The target was the TFB5 subunit of the general transcription and DNA repair factor IIH, from fungi of the Eurotiomycetidae; the sequence used may be a single domain of it. The binder was an antibody Fv, with a heavy chain (H:) and a light chain (L:), each numbered sequentially from its first residue. Both the structures and the outcomes described here were computed, so every change in binding is a prediction and not a measurement.

The target sequence was: MPRAVRGLLIECDPSIKAMILKYDEERHDYIVEDLDDENHLVIKESQLQSLKARLDQDLDEKIMQLDDSESE

The starting design was: VH: EVQLVESGGGLMRPGGSLKLSCAASGFTFSDADMSWVRQTPEKRLEWVAYIISKGGIKYYADTEKGRFTISRDNAKNTLYLQLSSLKIEDTAMYYCVRSLGDGPDLAYWGQGTSVTVSS VL: DIKMTQSPSSMYASLGERVTFTCKASQDISSSVSWFQQRPGKSPKTLIYRASNLLDGVPSRFSGSGSGQDYSLTISSLEYEDMGVYFCLQNFSLPLTFGGGTKLELK

Structure prediction before any mutation:
Amino acid sequence: MPRAVRGLLIECDPSIKAMILKYDEERHDYIVEDLDDENHLVIKESQLQSLKARLDQDLDEKIMQLDDSESE
Amino acid sequence: EVQLVESGGGLMRPGGSLKLSCAASGFTFSDADMSWVRQTPEKRLEWVAYIISKGGIKYYADTEKGRFTISRDNAKNTLYLQLSSLKIEDTAMYYCVRSLGDGPDLAYWGQGTSVTVSS
Amino acid sequence: DIKMTQSPSSMYASLGERVTFTCKASQDISSSVSWFQQRPGKSPKTLIYRASNLLDGVPSRFSGSGSGQDYSLTISSLEYEDMGVYFCLQNFSLPLTFGGGTKLELK
């Protein structure tokens, strides 16, 4: 068994939590524990930067779409 | 030149609420992780909260026990800290702090805004 | 939580002296340490990140060193503007934690 993974309790909007849950489906790389609260999640601290990078990419795509509509 | 200007501090009674703002300029705000740090009257520095550059992940120090909310408006280049259920021990100078870019480090500090909680 | 210990709480030095500040972590923090200067009445200013890297605009008389649990900040030749309080910070693990600071005063 690997060493125990240090969990980090984060706050996020329900839509962001849903994205993280989806990312975790393939290999369970990110989540230590899913709490009953839709705004909180316990993630592996060692994965914070990887998770941030993945979220930044997906959110940048949405911002690019909004910029096109807002530039008027 | 990186500039961070905090505002919204003041004198409050216990149980009150206050929203701090931090106006950012001189860098791409939406690419930077941000933190709030406070300095107590005893001059101790305490990290309060962190938010990633796009706002999706927030982390809070346990000492505020869910009373504070960090947020950001990347269209307005502004960082916020909502203080609720204020206690006397929340009395401090509150600083807006920008990270270098990779994670929750503390590179550029604002001027600070003062919060005093007294009965 | 990782505890950062700075001692002594204050020290005196003369202009031109070599001054060294120390900071000890309660565990190995893999050089994930930053150093800040706070001049009287001012906000903190970051000097060093990742143990030994100077932030842009910081004078070269400042340097950082250390590994594991033990870290140092050195001023090679003290100048008048260096008076103030010096803090260390670990950013190895959340929550970020600061040392208690060392005040530097002119003899």

In its modelled complex, the starting design lay across a strand of the target, around Leu8 to Glu11, and the neighbouring helical surface from Glu45 to Asp60. Most of the contact came from the second heavy-chain loop, CDR-H2. There H:Ile57 sat among target Ile10, Leu48, Leu51 and Leu55, H:Ile52 lay against target Lys52, and H:Lys54 rested on target Asp56. H:Lys58 paired backbone to backbone with target Glu11, H:Tyr59 covered target Leu8 and Leu9, and H:Tyr60 also touched Glu11. From CDR-H1, H:Asp33 formed a salt bridge with target Lys52. The light chain held the edge of the site through CDR-L3, where L:Ser93 and the backbone of L:Leu94 hydrogen-bonded to target Arg6; that backbone also reached Glu45, and the leucine side chain met Leu8.

The first mutant carried two CDR-H2 replacements, threonine in place of H:Ile52 and leucine in place of H:Ile57. It was predicted to bind the target more avidly than the starting design, and both replacements were carried forward as the current lead. H:Thr52 still lay against target Lys52, where a polar side chain may be better suited than isoleucine to a charged neighbour. H:Leu57 kept target Leu51 and Leu55, gained Lys52, and gave up Ile10 and Leu48. The two effects were not separated.

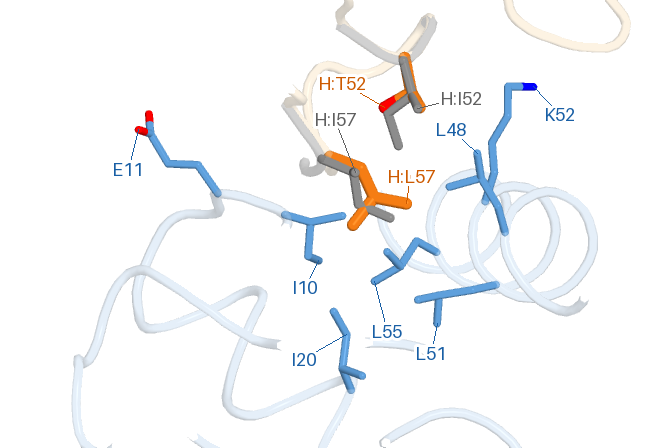
Leucine in place of H:Ile57 and threonine in place of H:Ile52, with the old side chains in gray, the new ones in orange and target residues, including Leu51, Lys52 and Leu55, in blue. Only one of the repeated predictions is pictured each time, with dashes for its possible hydrogen bonds; the text counts only contacts that most of the models share.

The next mutant had serine in place of H:Ala32, in CDR-H1. As long as this replacement was included, the binder was expected to track the current lead closely, and the lead was kept. Neither side chain made a steady contact with the target, so a small change in polarity here probably had little to act on.

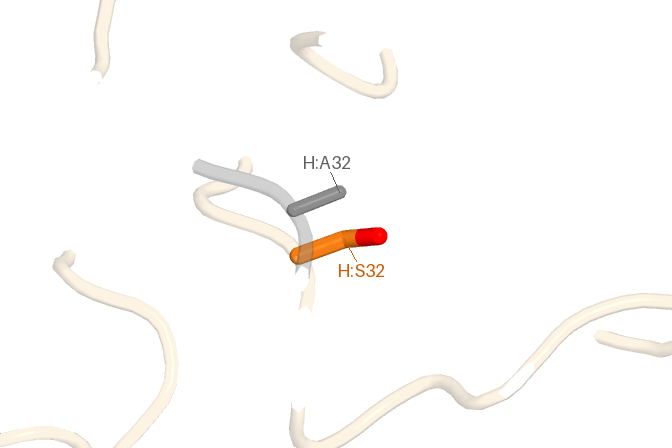
Serine in place of H:Ala32, with no target residue close enough to be drawn.

Histidine in place of H:Lys54, in CDR-H2, came next. In this model, it appeared to leave the binder worse at binding the target, so lysine stayed. H:Lys54 had formed a salt bridge with target Asp60 while resting on Asp56 and Leu59. Histidine kept Leu59 but offered Asp60 only a hydrogen bond, and the hydrogen bond from neighbouring H:Ser53 to Asp56 disappeared. Losing a firm positive charge beside two aspartates is a likely reason.

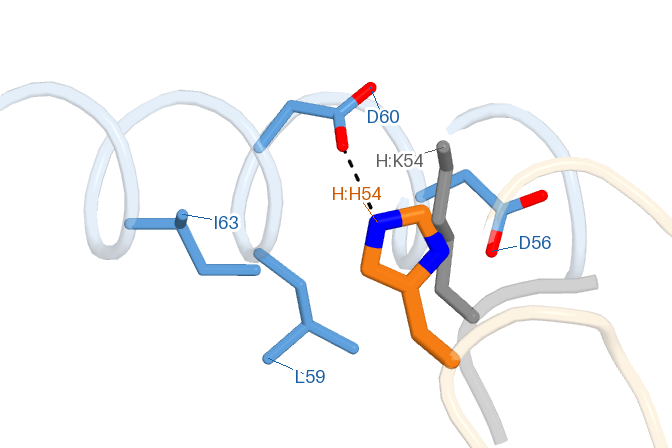
Histidine in place of H:Lys54, near target Asp56, Leu59 and Asp60.

The following mutant placed phenylalanine in place of H:Tyr50, at the start of CDR-H2. It was likely to bind the target less avidly than the current lead, and was not adopted. The tyrosine had made only slight contact with target Gln49 and Lys52, and phenylalanine made none that was steady. The only chemical difference is the hydroxyl group, which may have suited these polar neighbours, though such faint contacts do not fully explain the result.

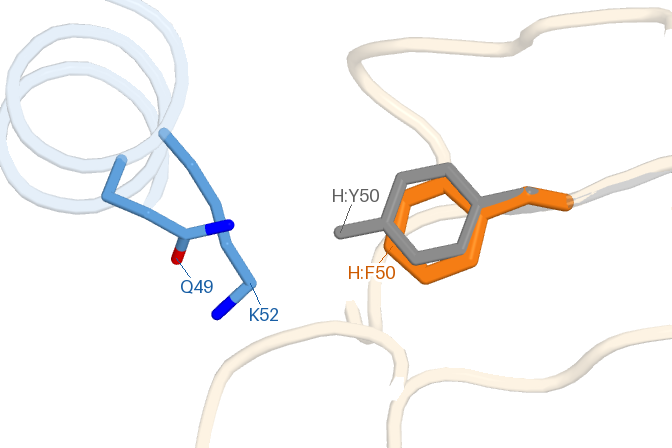
Phenylalanine in place of H:Tyr50, near target Gln49 and Lys52.

In the light chain, aspartate was tried in place of L:Ser93, in CDR-L3. As long as it was included, the binder was predicted to underperform the current lead by a wide margin, and serine was retained. L:Ser93 had hydrogen-bonded to both target Arg6 and Glu45. Aspartate gained a salt bridge with Arg6, but brought its negative charge close to Glu45, and the backbone hydrogen bond from L:Leu94 to Arg6 was lost. Repulsion from Glu45 probably outweighed the attraction to Arg6.

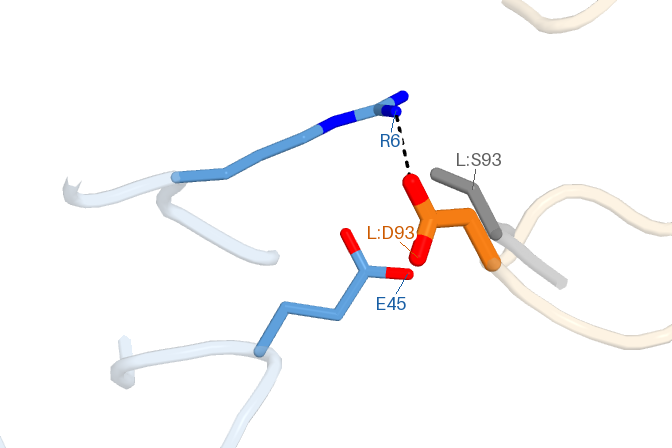
Aspartate in place of L:Ser93, between target Arg6 and Glu45.

Two adjacent CDR-H2 positions then changed together, with lysine in place of H:Thr52 and tyrosine in place of H:Ser53. In this model, the pair appeared to leave the binder much worse at binding the target, and neither was kept. H:Thr52 had lain against target Lys52, and H:Ser53 had hydrogen-bonded to Asp56; with the replacements, the model could not settle on a reliable arrangement. Setting a lysine opposite target Lys52 may have contributed, but the tyrosine's share is unknown.

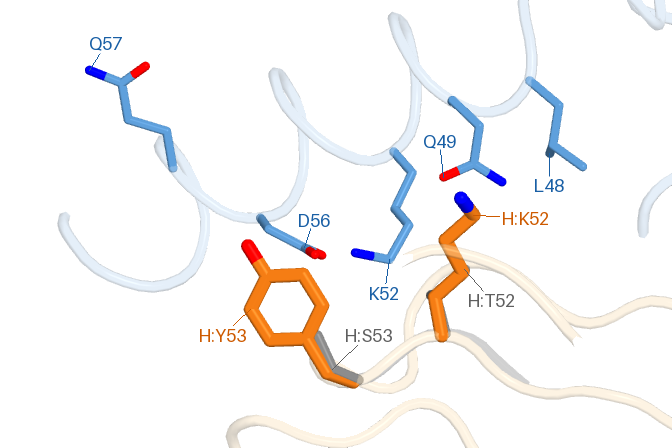
Lysine in place of H:Thr52 and tyrosine in place of H:Ser53, laid onto the earlier design's pose near target Lys52 and Asp56.

Glutamate in place of H:Asp33, in CDR-H1, preserved the charge but lengthened the side chain. This mutant was likely to bind the target less avidly than the current lead, so aspartate remained. Glutamate kept both the contact and the salt bridge with target Lys52, and the backbone of H:Asp102 gained a hydrogen bond to the same lysine. However, the longer acid came close to target Asp56, and H:Ser53 lost its hydrogen bond there. Repulsion between the like charges is a plausible cause.

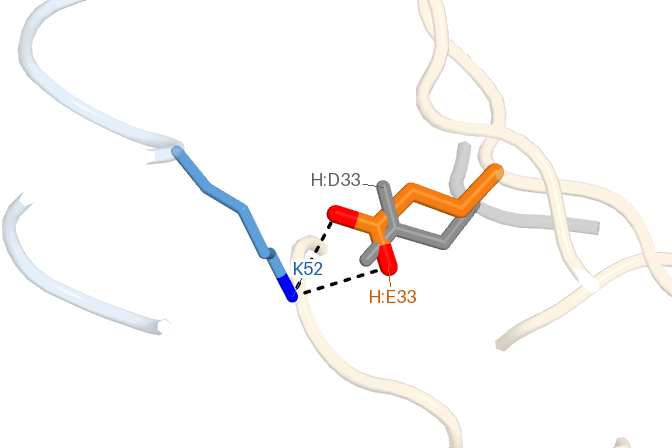
Glutamate in place of H:Asp33, near target Lys52.

Alanine was next tried in place of H:Gly56, in CDR-H2. As long as it was included, the binder was predicted to outbind the current lead, and the replacement was carried forward. Glycine had only grazed target Glu11, Cys12, Ile16 and Leu59, whereas alanine settled against Ile16 and Leu55. H:Lys65, in the framework, also came to rest on target Leu9. The added methyl group probably gave this greasy patch a little more to hold.

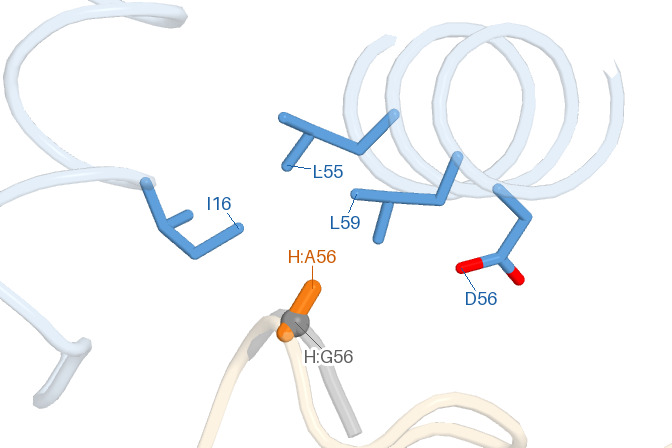
Alanine in place of H:Gly56, near target Ile16, Leu55 and Leu59.

In CDR-H3, asparagine was placed in place of H:Asp102. In this model, it appeared to leave the binder no better or worse at binding the target, and the current lead stood. The aspartate's salt bridge with target Lys52 became a hydrogen bond, and H:Lys65 lost its contact with Leu9. H:Asp33 also offered Lys52 a negative charge, which may be why a second one was not needed.

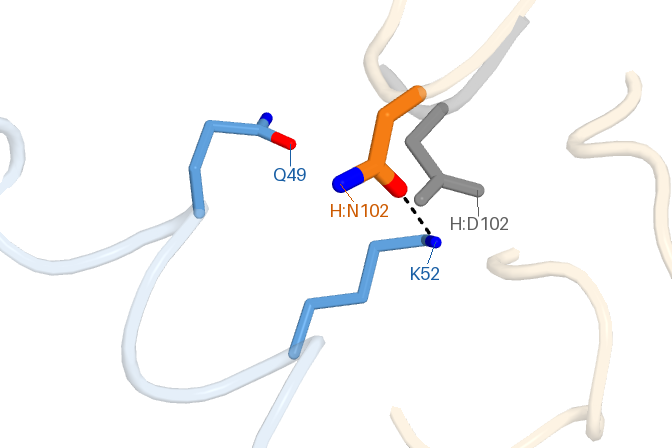
Asparagine in place of H:Asp102, near target Gln49 and Lys52.

Arginine in place of H:Leu57 tested a charged side chain in the middle of CDR-H2. This mutant was likely to bind the target far less avidly than the current lead, and leucine was kept. H:Leu57 had been in contact with target Leu51, Lys52 and Leu55; with arginine, no dependable placement emerged. A long, positively charged side chain is a poor match for a largely aliphatic surface that also contains a lysine.

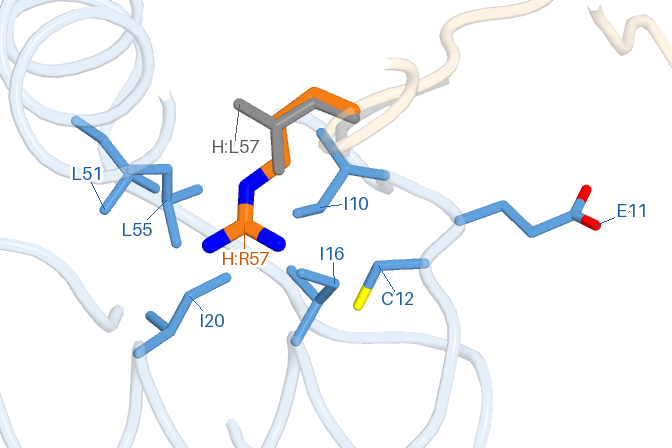
Arginine in place of H:Leu57, laid onto the earlier design's pose near target Ile10, Leu51 and Leu55.

The next mutant had isoleucine in place of H:Ala56. As long as it was included, the binder was expected to fall far behind the current lead, so alanine remained. Isoleucine still touched target Ile16 but exchanged Leu55 for Leu59. Around it, H:Asp33 lost its packing against Lys52, H:Leu57 lost Leu51, and H:Ser53 lost its hydrogen bond to Asp56. The larger side chain was probably too bulky for this position.

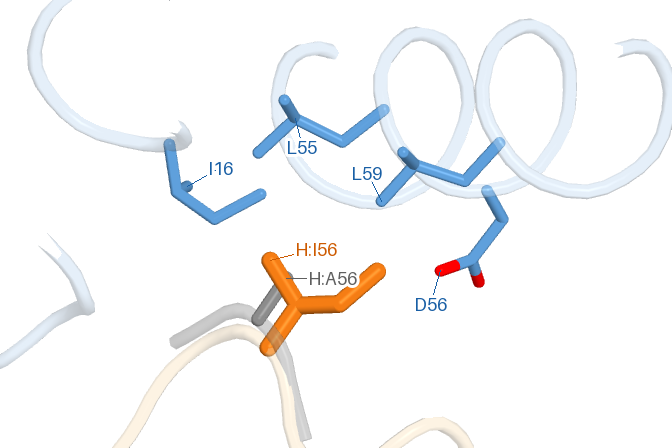
Isoleucine in place of H:Ala56, near target Ile16, Leu55 and Leu59.

Histidine in place of H:Lys54 then returned, now combined with tyrosine in place of L:Ser93. In this model, the pair appeared to leave the binder worse at binding the target, and neither was adopted. Histidine hydrogen-bonded to target Asp56 and Asp60 but lacked lysine's salt bridge with Asp60. Tyrosine lay against Arg6 and Glu45 in place of serine's hydrogen bond to Glu45. H:Ser53 and H:Ala56 also lost contacts, with Asp56 and Leu55 respectively. Histidine alone had been unfavourable in an earlier lead, but the tyrosine's own effect was not isolated.

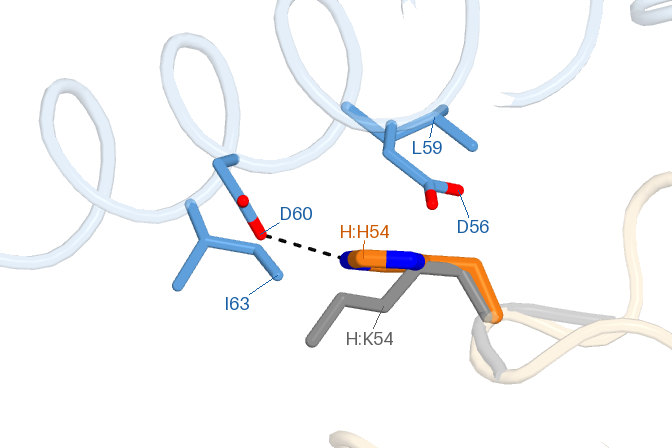
Histidine in place of H:Lys54, near target Asp56, Leu59 and Asp60.

Isoleucine in place of H:Leu57 restored the starting residue within the improved loop. This mutant was likely to bind the target about as well as the current lead, which was left unchanged. Isoleucine kept target Leu51, Lys52 and Leu55 and added Ile10 and Leu48, while H:Lys65 lost Leu9. The two side chains are alike in size and greasiness, which fits the even result.

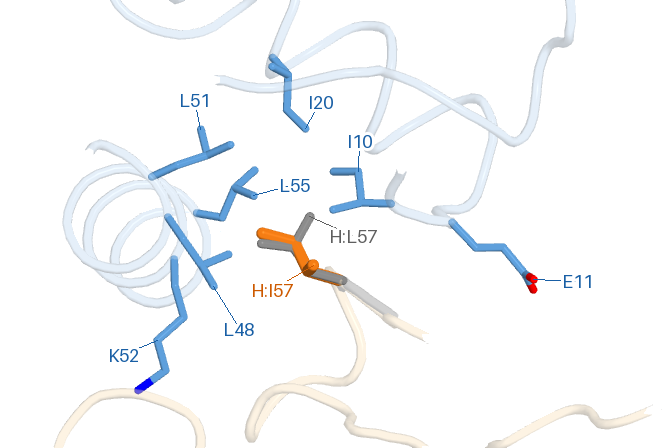
Isoleucine in place of H:Leu57, near target Ile10, Leu48, Leu51 and Leu55.

Aspartate in place of H:Thr52 put a negative charge in CDR-H2. As long as it was included, the binder was predicted to underperform the current lead badly, and threonine stayed. The contact with target Lys52 vanished, and the new charge sat close to Asp56. H:Lys54 gained Leu59, but H:Asp33, H:Ser53 and H:Ala56 each lost a contact. Repulsion from Asp56 was the likeliest cause.

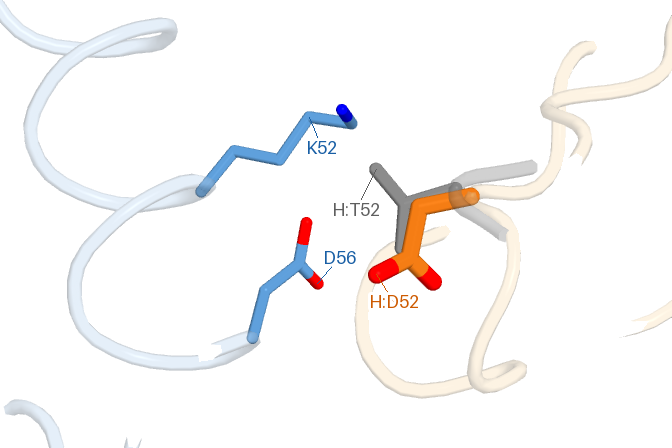
Aspartate in place of H:Thr52, near target Lys52 and Asp56.

A further double mutant had glutamine in place of H:Thr52 and isoleucine in place of H:Ala56. In this model, the pair appeared to leave the binder much worse at binding the target, and neither was kept. Threonine's contact with target Lys52 and alanine's with Ile16 and Leu55 gave way to an arrangement too uncertain to interpret. Isoleucine alone had already been strongly unfavourable, so glutamine's part remains unclear.

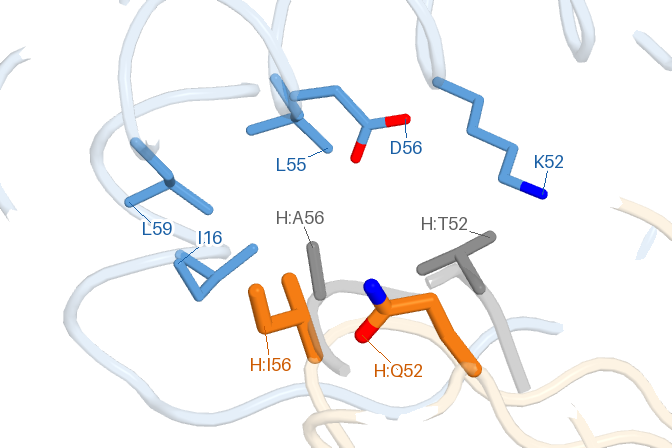
Isoleucine in place of H:Ala56 and glutamine in place of H:Thr52, near target Ile16, Lys52 and Leu55.

Isoleucine was then tried in place of H:Tyr59, near the end of CDR-H2. This mutant was likely to bind the target more avidly than the current lead, and it became the new one. Tyrosine had covered target Leu8 and Leu9; isoleucine kept Leu8 and exchanged Leu9 for Ile10 and Leu48. The hydrogen bond from H:Ser53 to Asp56 was lost. A compact aliphatic side chain probably suited these aliphatic neighbours better than a large aromatic ring with a hydroxyl.

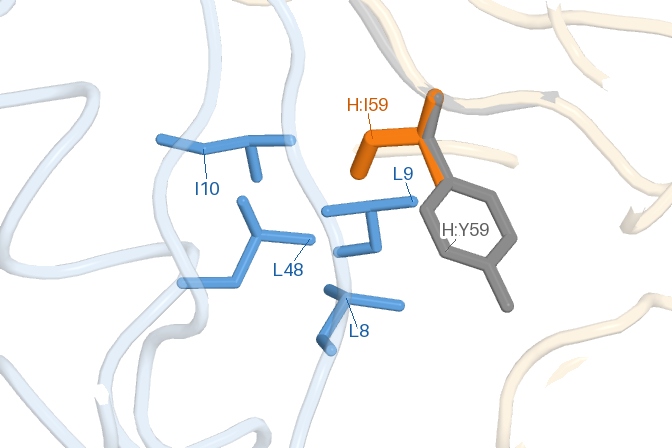
Isoleucine in place of H:Tyr59, near target Leu8, Leu9, Ile10 and Leu48.

The last mutant joined asparagine in place of H:Asp102 with phenylalanine in place of L:Leu54, in CDR-L2. As long as both were included, the binder was expected to track the current lead closely, and neither was carried forward. Asparagine exchanged the salt bridge with target Lys52 for a hydrogen bond and added contact with Gln49, including a backbone hydrogen bond. Neither residue at L:54 held a steady contact with the target, which fits its apparent lack of influence.

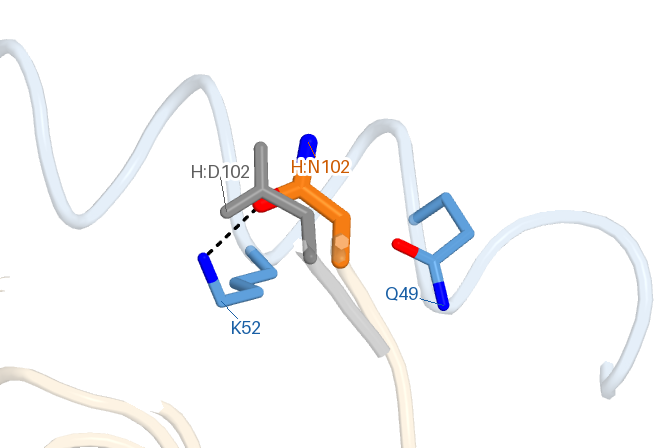
Asparagine in place of H:Asp102, near target Gln49 and Lys52.

The best design overall therefore carried H:Thr52, H:Ala56, H:Leu57 and H:Ile59, and was predicted to bind far better than the starting design. Its sequence was: VH: EVQLVESGGGLMRPGGSLKLSCAASGFTFSDADMSWVRQTPEKRLEWVAYITSKGALKIYADTEKGRFTISRDNAKNTLYLQLSSLKIEDTAMYYCVRSLGDGPDLAYWGQGTSVTVSS VL: DIKMTQSPSSMYASLGERVTFTCKASQDISSSVSWFQQRPGKSPKTLIYRASNLLDGVPSRFSGSGSGQDYSLTISSLEYEDMGVYFCLQNFSLPLTFGGGTKLELK

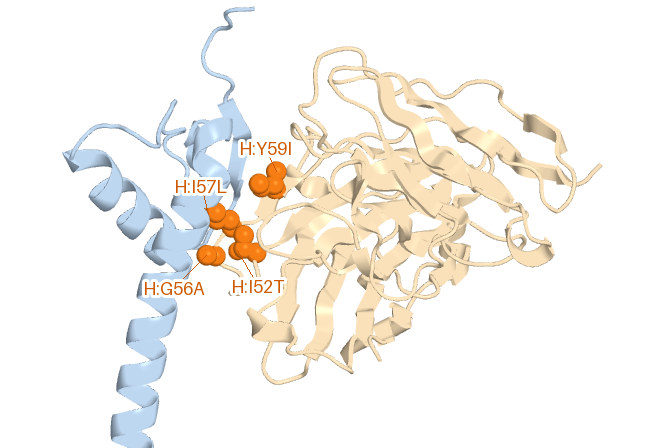
The whole final complex, with the target in pale blue, the binder in pale orange and the side chains that differ from the start as orange spheres.

The predictions favored a binder whose CDR-H2 matched the target's mixture of greasy and charged surface. At H:57, a medium-sized aliphatic side chain was wanted: leucine and isoleucine served equally well in the improved loop, while arginine was strongly disfavored. At H:59, isoleucine was favored over tyrosine beside target Leu8, Ile10 and Leu48. H:56 wanted a small nonpolar residue, since alanine improved on glycine but isoleucine was far worse.

Charge had to be placed with care. Lysine at H:54 was favored near target Asp56 and Asp60, with histidine a weaker substitute. Aspartate at H:33 suited target Lys52, whereas glutamate also approached Asp56. At H:102, aspartate and asparagine appeared interchangeable. Threonine was the best residue tried at H:52; aspartate there was strongly disfavored, while lysine and glutamine failed only in company with other changes, so their own effects are less certain. Tyrosine was preferred to phenylalanine at H:50, for reasons the contacts only hint at.

In the light chain, serine at L:93 was favored between target Arg6 and Glu45, and an acid there was best avoided; tyrosine was tested only alongside another change. H:Lys58 and L:Leu94 contributed backbone hydrogen bonds to Glu11 and to Arg6 and Glu45, but neither position was varied, so their importance is inferred from the modelled contacts alone. Overall, the predictions favored compact aliphatic residues against the target's leucines and isoleucines, a positive charge near its aspartates, a short acid at its Lys52, and no added bulk or negative charge where the fit was already close.